Client: The target is the phosphocarrier protein HPr from Treponema pallidum: MVVKTVRVLNRAGVHARPAALIVQAASRFDSKIMLVRDTIRVNAKSIMGVMAMAAGCGSELELVVEGPDEVAALSAIERLFQNKFEEE

The starting nanobody is: EVQLVESGGGLVQPGRSLTLSCAASGFTYSGTPYGWYRQAPGKQRELVAAINDVETARIDSVRGRFTISRDNAKNSIYLQMNSLRPEDTALYYCARIDVNLQTMGVTEYWGQGTQVTVSS

Predicted starting complex, target first:
């Protein structure tokens, strides 16, 4: 299991397109991937779940990944946050 | 053509309840998603609750006070708002946001909005 804090850096937050990017990337891996904010835990492979988290700009999330490809999965998802989902 | 028409807004006193309705029309697919959003003056539009017809997913953005539901026969989506507070004052939108995970395409359908004003 690997865990890392990620921050929402794009101005609009995790709206439909960033949520889609997270789900698309997460779905390529076998590992279980969770995003955690306070008491809310969402499956990063669920579009409805990720959108429902409604994480705004500046939000910090725990990225929790467990599985055979957990290191690669963590890196891929973290990069999306670091690149601001290709948005401003 | 997808169309969404909200109704049920109005002026109510704090502590009272309202039910918002959204009449949806146009093409659908298994898992078509619907949601309620709100925008208060000077603030960004925010998600309030969402639902689809394949599985029930509810976002409790207004924990314990608001509930989303759907009547598939009428193709209508409802937001039951209880224990209303002045800070719930906003323009409420019914919305459908279709996401194509293969193309990363996003298509948004929005209603015109229904005003909810909570004032003593």

Where do they meet?

Consultant: Mainly on two helical stretches of HPr, Ala16 to Gln24 and Ile47 to Ala52, a largely hydrophobic surface. The binder's CDR3 covers the first and reaches target Met51, while CDR2 and the framework meet target Met48 and Ala52. Numbering is sequential along each chain. All structures and binding outcomes here are predictions, with no measurements behind them.

Client: What happens with binder isoleucine 59 to alanine, valine 99 to phenylalanine and leucine 101 to alanine?

Consultant: This variant is predicted to bind far more weakly than the start. In CDR3, Val99 and Leu101 originally cover target Ala20, with Leu101 also reaching Val23; CDR2's Ile59 grazes target Ala52. No reliable pose remains, and no single replacement can be blamed.

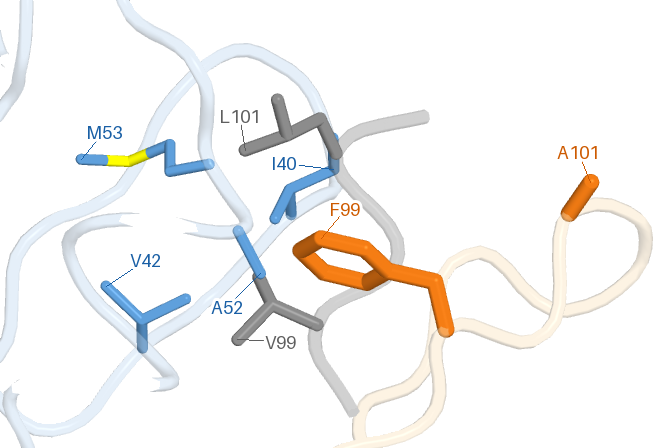
Valine 99 to phenylalanine and leucine 101 to alanine, with old side chains gray, new ones orange, and target Ile40, Val42, Ala52 and Met53 blue. Dashes in these pictures mark polar contacts in a single prediction; the description keeps to bonds found in a majority of the models.

Client: And asparagine 52 to aspartate, isoleucine 97 to valine, methionine 104 to glycine and threonine 107 to tyrosine?

Consultant: The predicted effect is negative. In the start, CDR2's Asn52 meets target Met48, while CDR3's Ile97 meets Met51 and its Met104 lies across Ala20, Leu21 and Gln24. Binder Thr107 has no steady partner. Shorter side chains may sacrifice packing, but the new pose is uncertain.

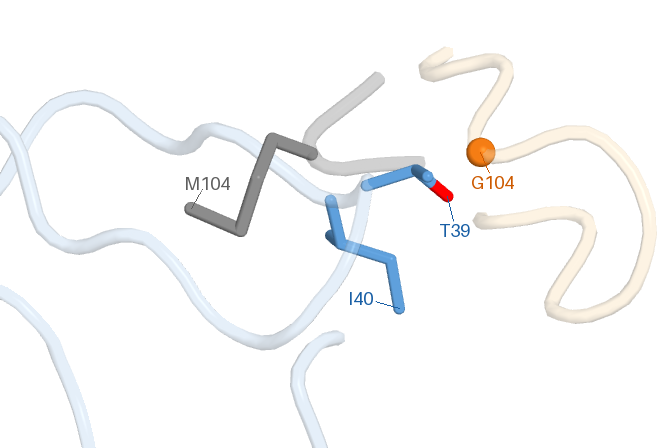
Methionine 104 to glycine, with target Thr39 and Ile40.

Client: What about proline 33 to phenylalanine, asparagine 100 to proline and methionine 104 to alanine?

Consultant: That is far inferior by the score, with no dependable pose. Beforehand, CDR1's Pro33 only brushes target Met48, and binder Asn100 makes no lasting contact. A proline might distort CDR3, though its effect is not isolated.

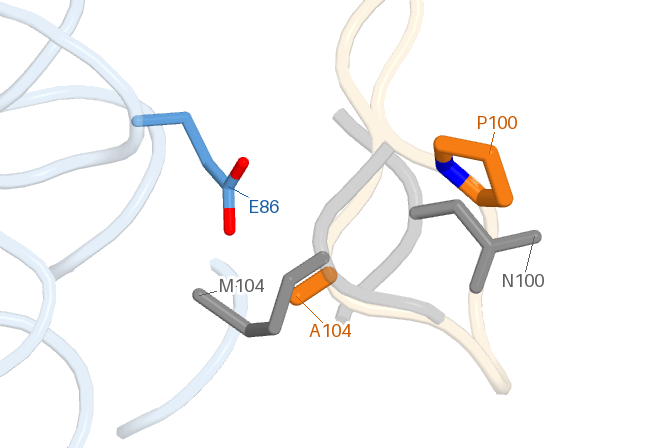
Methionine 104 to alanine and asparagine 100 to proline, with target Glu86.

Client: Isoleucine 59 to tyrosine, leucine 101 to methionine and methionine 104 to glutamine?

Consultant: These are predicted to impair binding severely. Two side chains covering target Ala20 change together, one becoming polar, which may suit that nonpolar patch poorly. The new contacts cannot be assigned.

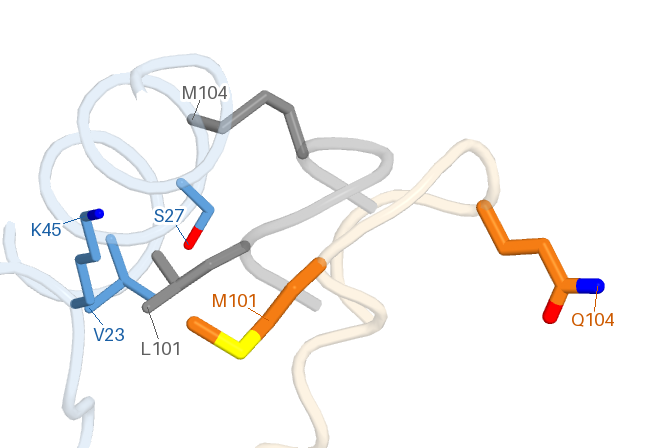
Leucine 101 to methionine and methionine 104 to glutamine, with target Val23, Ser27 and Lys45.

Client: What does methionine 104 to glycine do alone?

Consultant: Its predicted effect is strongly negative. Besides packing, binder Met104 makes a backbone hydrogen bond to target Arg17; with glycine, no convincing pose emerges. Removing the side chain probably costs packing and loosens the loop.

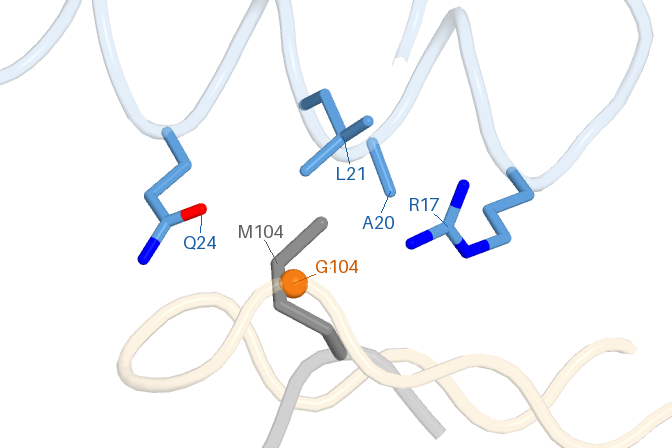
Methionine 104 to glycine, with target Arg17, Ala20, Leu21 and Gln24.

Client: And asparagine 52 to tyrosine, leucine 101 to valine and methionine 104 to glutamate?

Consultant: The variant is predicted to bind much more weakly. All three original residues pack against HPr, and their replacements cannot be placed reliably. Burying glutamate's charge against target Ala20 and Leu21 could be costly.

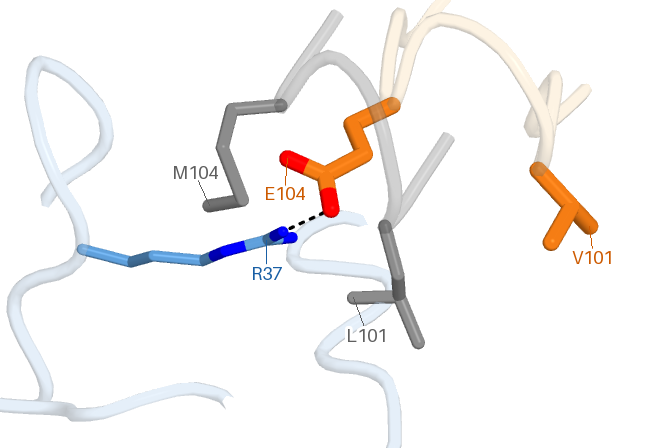
Methionine 104 to glutamate and leucine 101 to valine, with target Arg37.

Client: Asparagine 52 to aspartate, methionine 104 to glycine and glycine 105 to serine?

Consultant: By the score, this is far inferior, and its pose is unresolved. CDR3's Gly105 has no stable contact to lose, and glycine at 104 could account for the drop by itself.

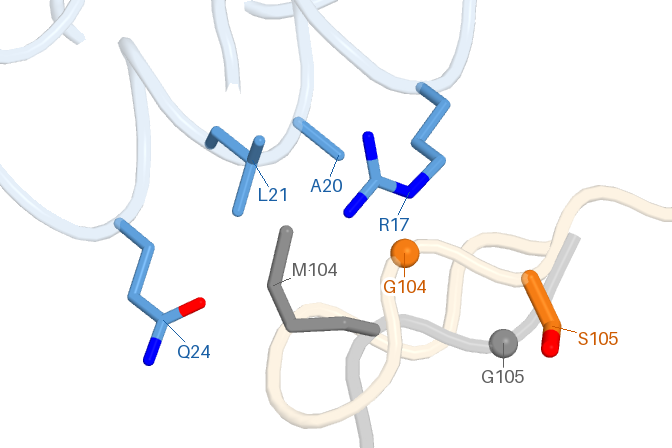
Methionine 104 to glycine and glycine 105 to serine, with target Arg17, Ala20, Leu21 and Gln24.

Client: How does alanine 57 to isoleucine fare?

Consultant: Predicted binding is essentially unchanged. This CDR2 alanine skims target Met48, whereas isoleucine rests against Met48 and Ala52, and binder Glu55 gains a hydrogen bond to the target Gly49 backbone. The added contacts bring no evident benefit, so the start remains the best design so far.

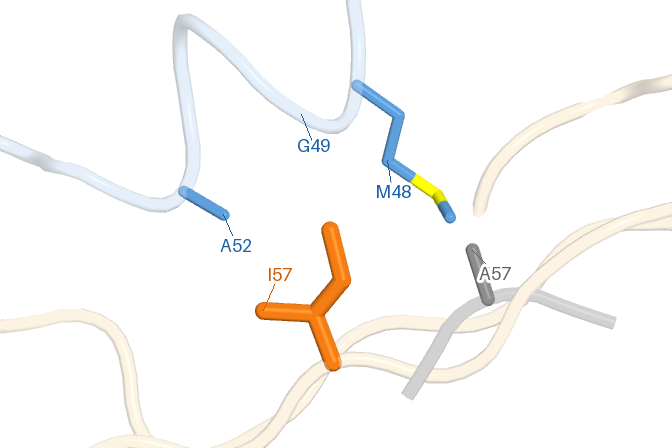
Alanine 57 to isoleucine, with target Met48, Gly49 and Ala52.

Client: Valine 54 to glutamate, isoleucine 97 to valine and methionine 104 to glycine?

Consultant: Together they are predicted to impair binding greatly. CDR2's Val54 has no steady contact, while both CDR3 replacements trim packing side chains. No trustworthy pose results, as with glycine at 104 alone.

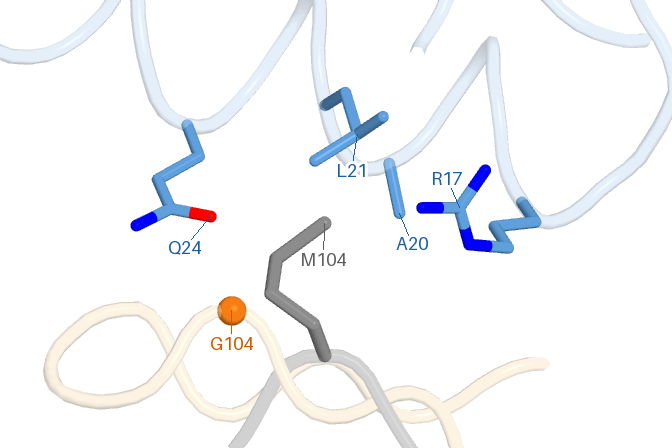
Methionine 104 to glycine, with target Arg17, Ala20, Leu21 and Gln24.

Client: What about proline 33, isoleucine 51 and valine 99, each to tyrosine?

Consultant: This variant is predicted to bind more tightly and becomes the best design so far. Binder Tyr33 lies against target Met48 and Met51, where proline only brushed Met48. Position 99 trades target Ala20 for Ile47, while CDR2's position 51 still just grazes Met48. Binder Glu55 gains a hydrogen bond to that methionine's backbone. Aromatic rings plausibly fill this hydrophobic patch better, but the credit belongs to the set.

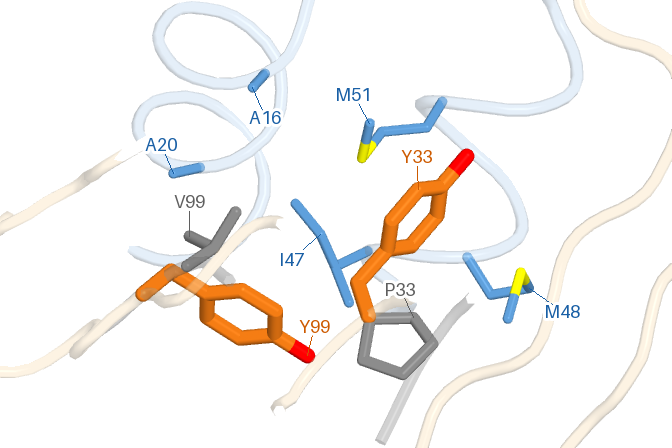
Valine 99 to tyrosine and proline 33 to tyrosine, with target Ala20, Ile47, Met48 and Met51.

Client: From there, glutamate 55 to tyrosine, isoleucine 97 to phenylalanine and leucine 101 to glutamine?

Consultant: The predicted effect is sharply negative. Beforehand, CDR2's Glu55 hydrogen-bonds to target Ser46 and the Met48 backbone, while binder Ile97 and Leu101 cover nonpolar surface. Lost bonds, crowding or added polarity might explain why no credible pose remains.

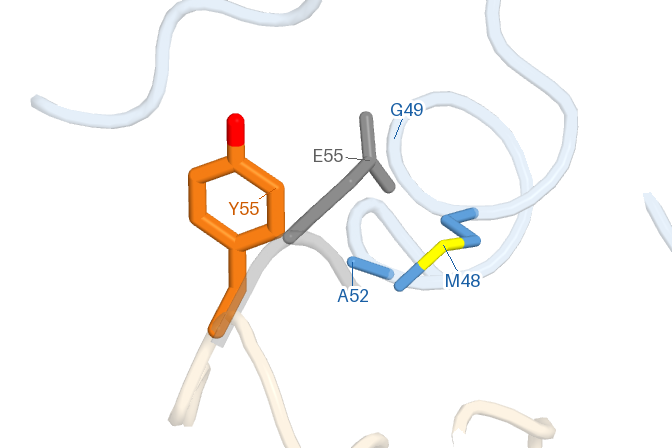
Glutamate 55 to tyrosine, with target Met48, Gly49 and Ala52.

Client: And tyrosine 33 to methionine, arginine 58 to tyrosine, glutamine 102 to serine and methionine 104 to alanine?

Consultant: That is superior by the score, so all four carry forward. Binder Met33 keeps target Met48 and Met51 covered, and CDR2's Tyr58 newly brushes Ala52. CDR3's Ser102 makes a backbone hydrogen bond to target Gln24, which glutamine only skimmed. Binder Ala104 gives up Gln24 but retains the Arg17 bond and the packing against Ala20 and Leu21, suggesting a methyl group suffices here. Elsewhere, binder Asp60 gains target Ile40, while Glu55 loses its bond to the Met48 backbone.

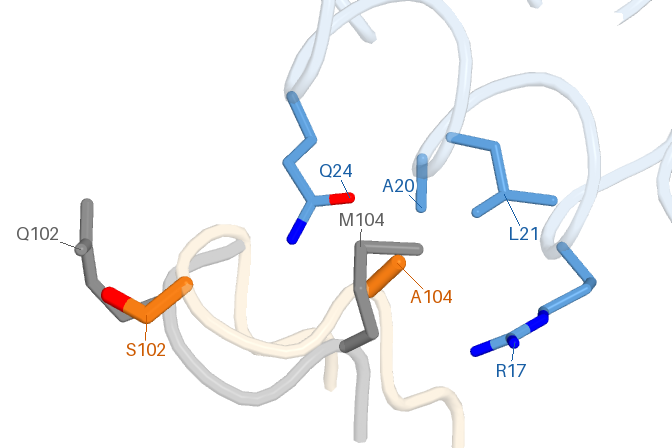
Methionine 104 to alanine and glutamine 102 to serine, with target Arg17, Ala20, Leu21 and Gln24.

Client: Asparagine 52 to aspartate, leucine 101 to valine and alanine 104 to tyrosine?

Consultant: This is predicted to bind far more weakly than the best design so far. Tyrosine may crowd target Ala20 and Leu21, valine may fall short of Val23, and aspartate brings charge toward Met48. Without a dependable pose, these remain inferences.

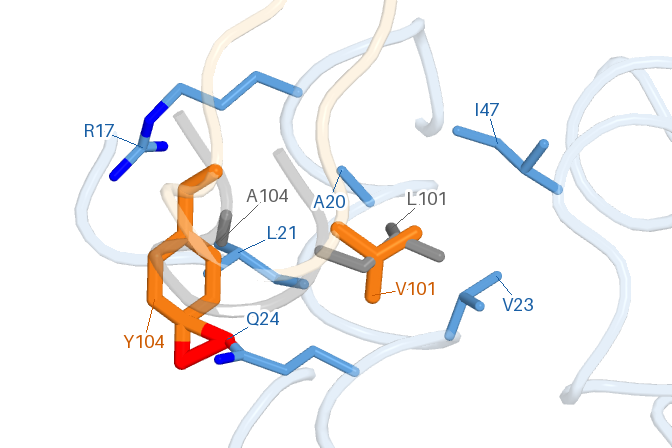
Alanine 104 to tyrosine and leucine 101 to valine, with target Arg17, Ala20, Leu21 and Val23.

Client: What about glycine 105 to arginine?

Consultant: It is predicted to improve binding slightly and is kept. Both residues merely graze target Arg17, so the contacts do not explain the gain.

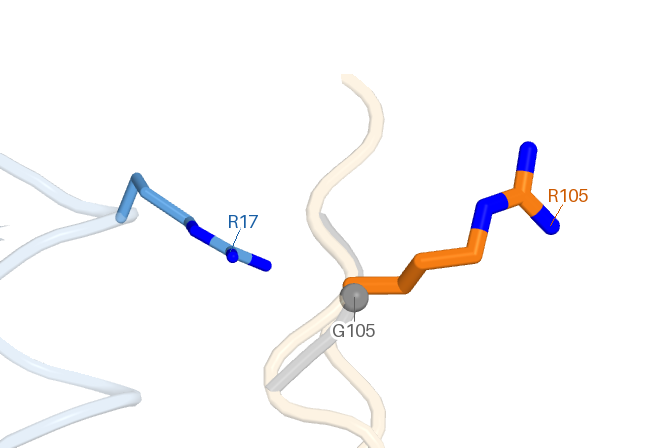
Glycine 105 to arginine, with target Arg17.

Client: And tyrosine 51 to isoleucine?

Consultant: The predicted effect is about neutral, so tyrosine stays. Either side chain only skims target Met48, although binder Ala50 now packs against it.

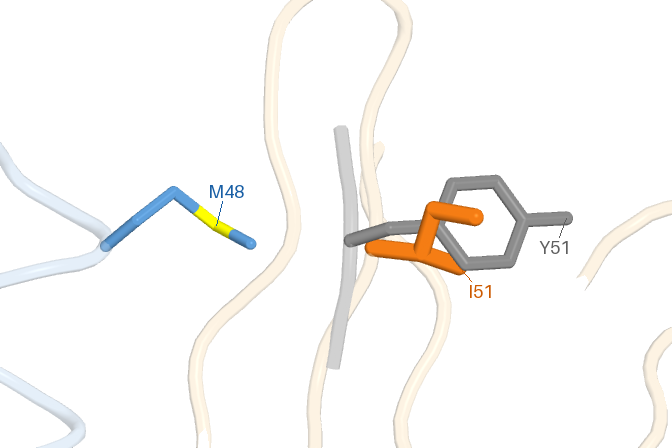
Tyrosine 51 to isoleucine, with target Met48.

Client: Which design is best overall?

Consultant: The one carrying Met33, Tyr51, Tyr58, Tyr99, Ser102, Ala104 and Arg105: EVQLVESGGGLVQPGRSLTLSCAASGFTYSGTMYGWYRQAPGKQRELVAAYNDVETAYIDSVRGRFTISRDNAKNSIYLQMNSLRPEDTALYYCARIDYNLSTARVTEYWGQGTQVTVSS

It is predicted to bind far more tightly than the start, with moderate confidence in the modelled interface.

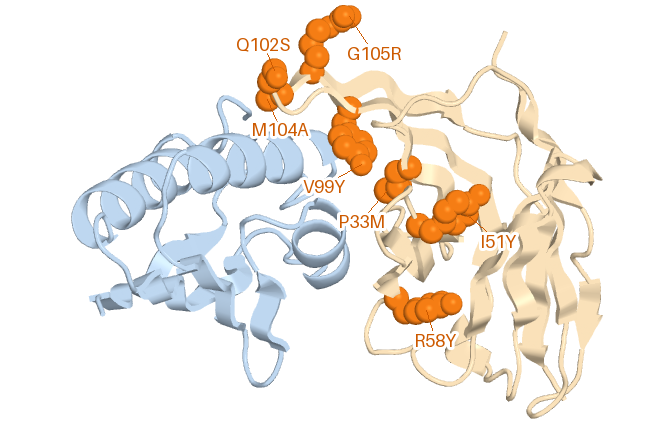
The final complex, with HPr pale blue, the binder pale orange and side chains differing from the start as orange spheres.

Client: What does this target want from a binder?

Consultant: The predictions favor hydrophobic or aromatic side chains at binder positions 33 and 99, covering target Ile47, Met48 and Met51, with framework Leu47 against Met51 and Ala52. Alongside, the binder's uncharged Asn52 meets target Met48, and its Glu55 hydrogen-bonds to Ser46.

On the other helix, they favor nonpolar binder Ile97, Leu101 and Val106, plus backbone hydrogen bonds from positions 101, 102 and 104 to target Gln24 and Arg17. Position 104 accommodates methionine or, in suitable company, alanine. Glycine there is the clearest thing to avoid. Polar or aromatic residues at 104, and replacements of Leu101 or Asn52, also look unfavorable, though that evidence comes only from combined replacements.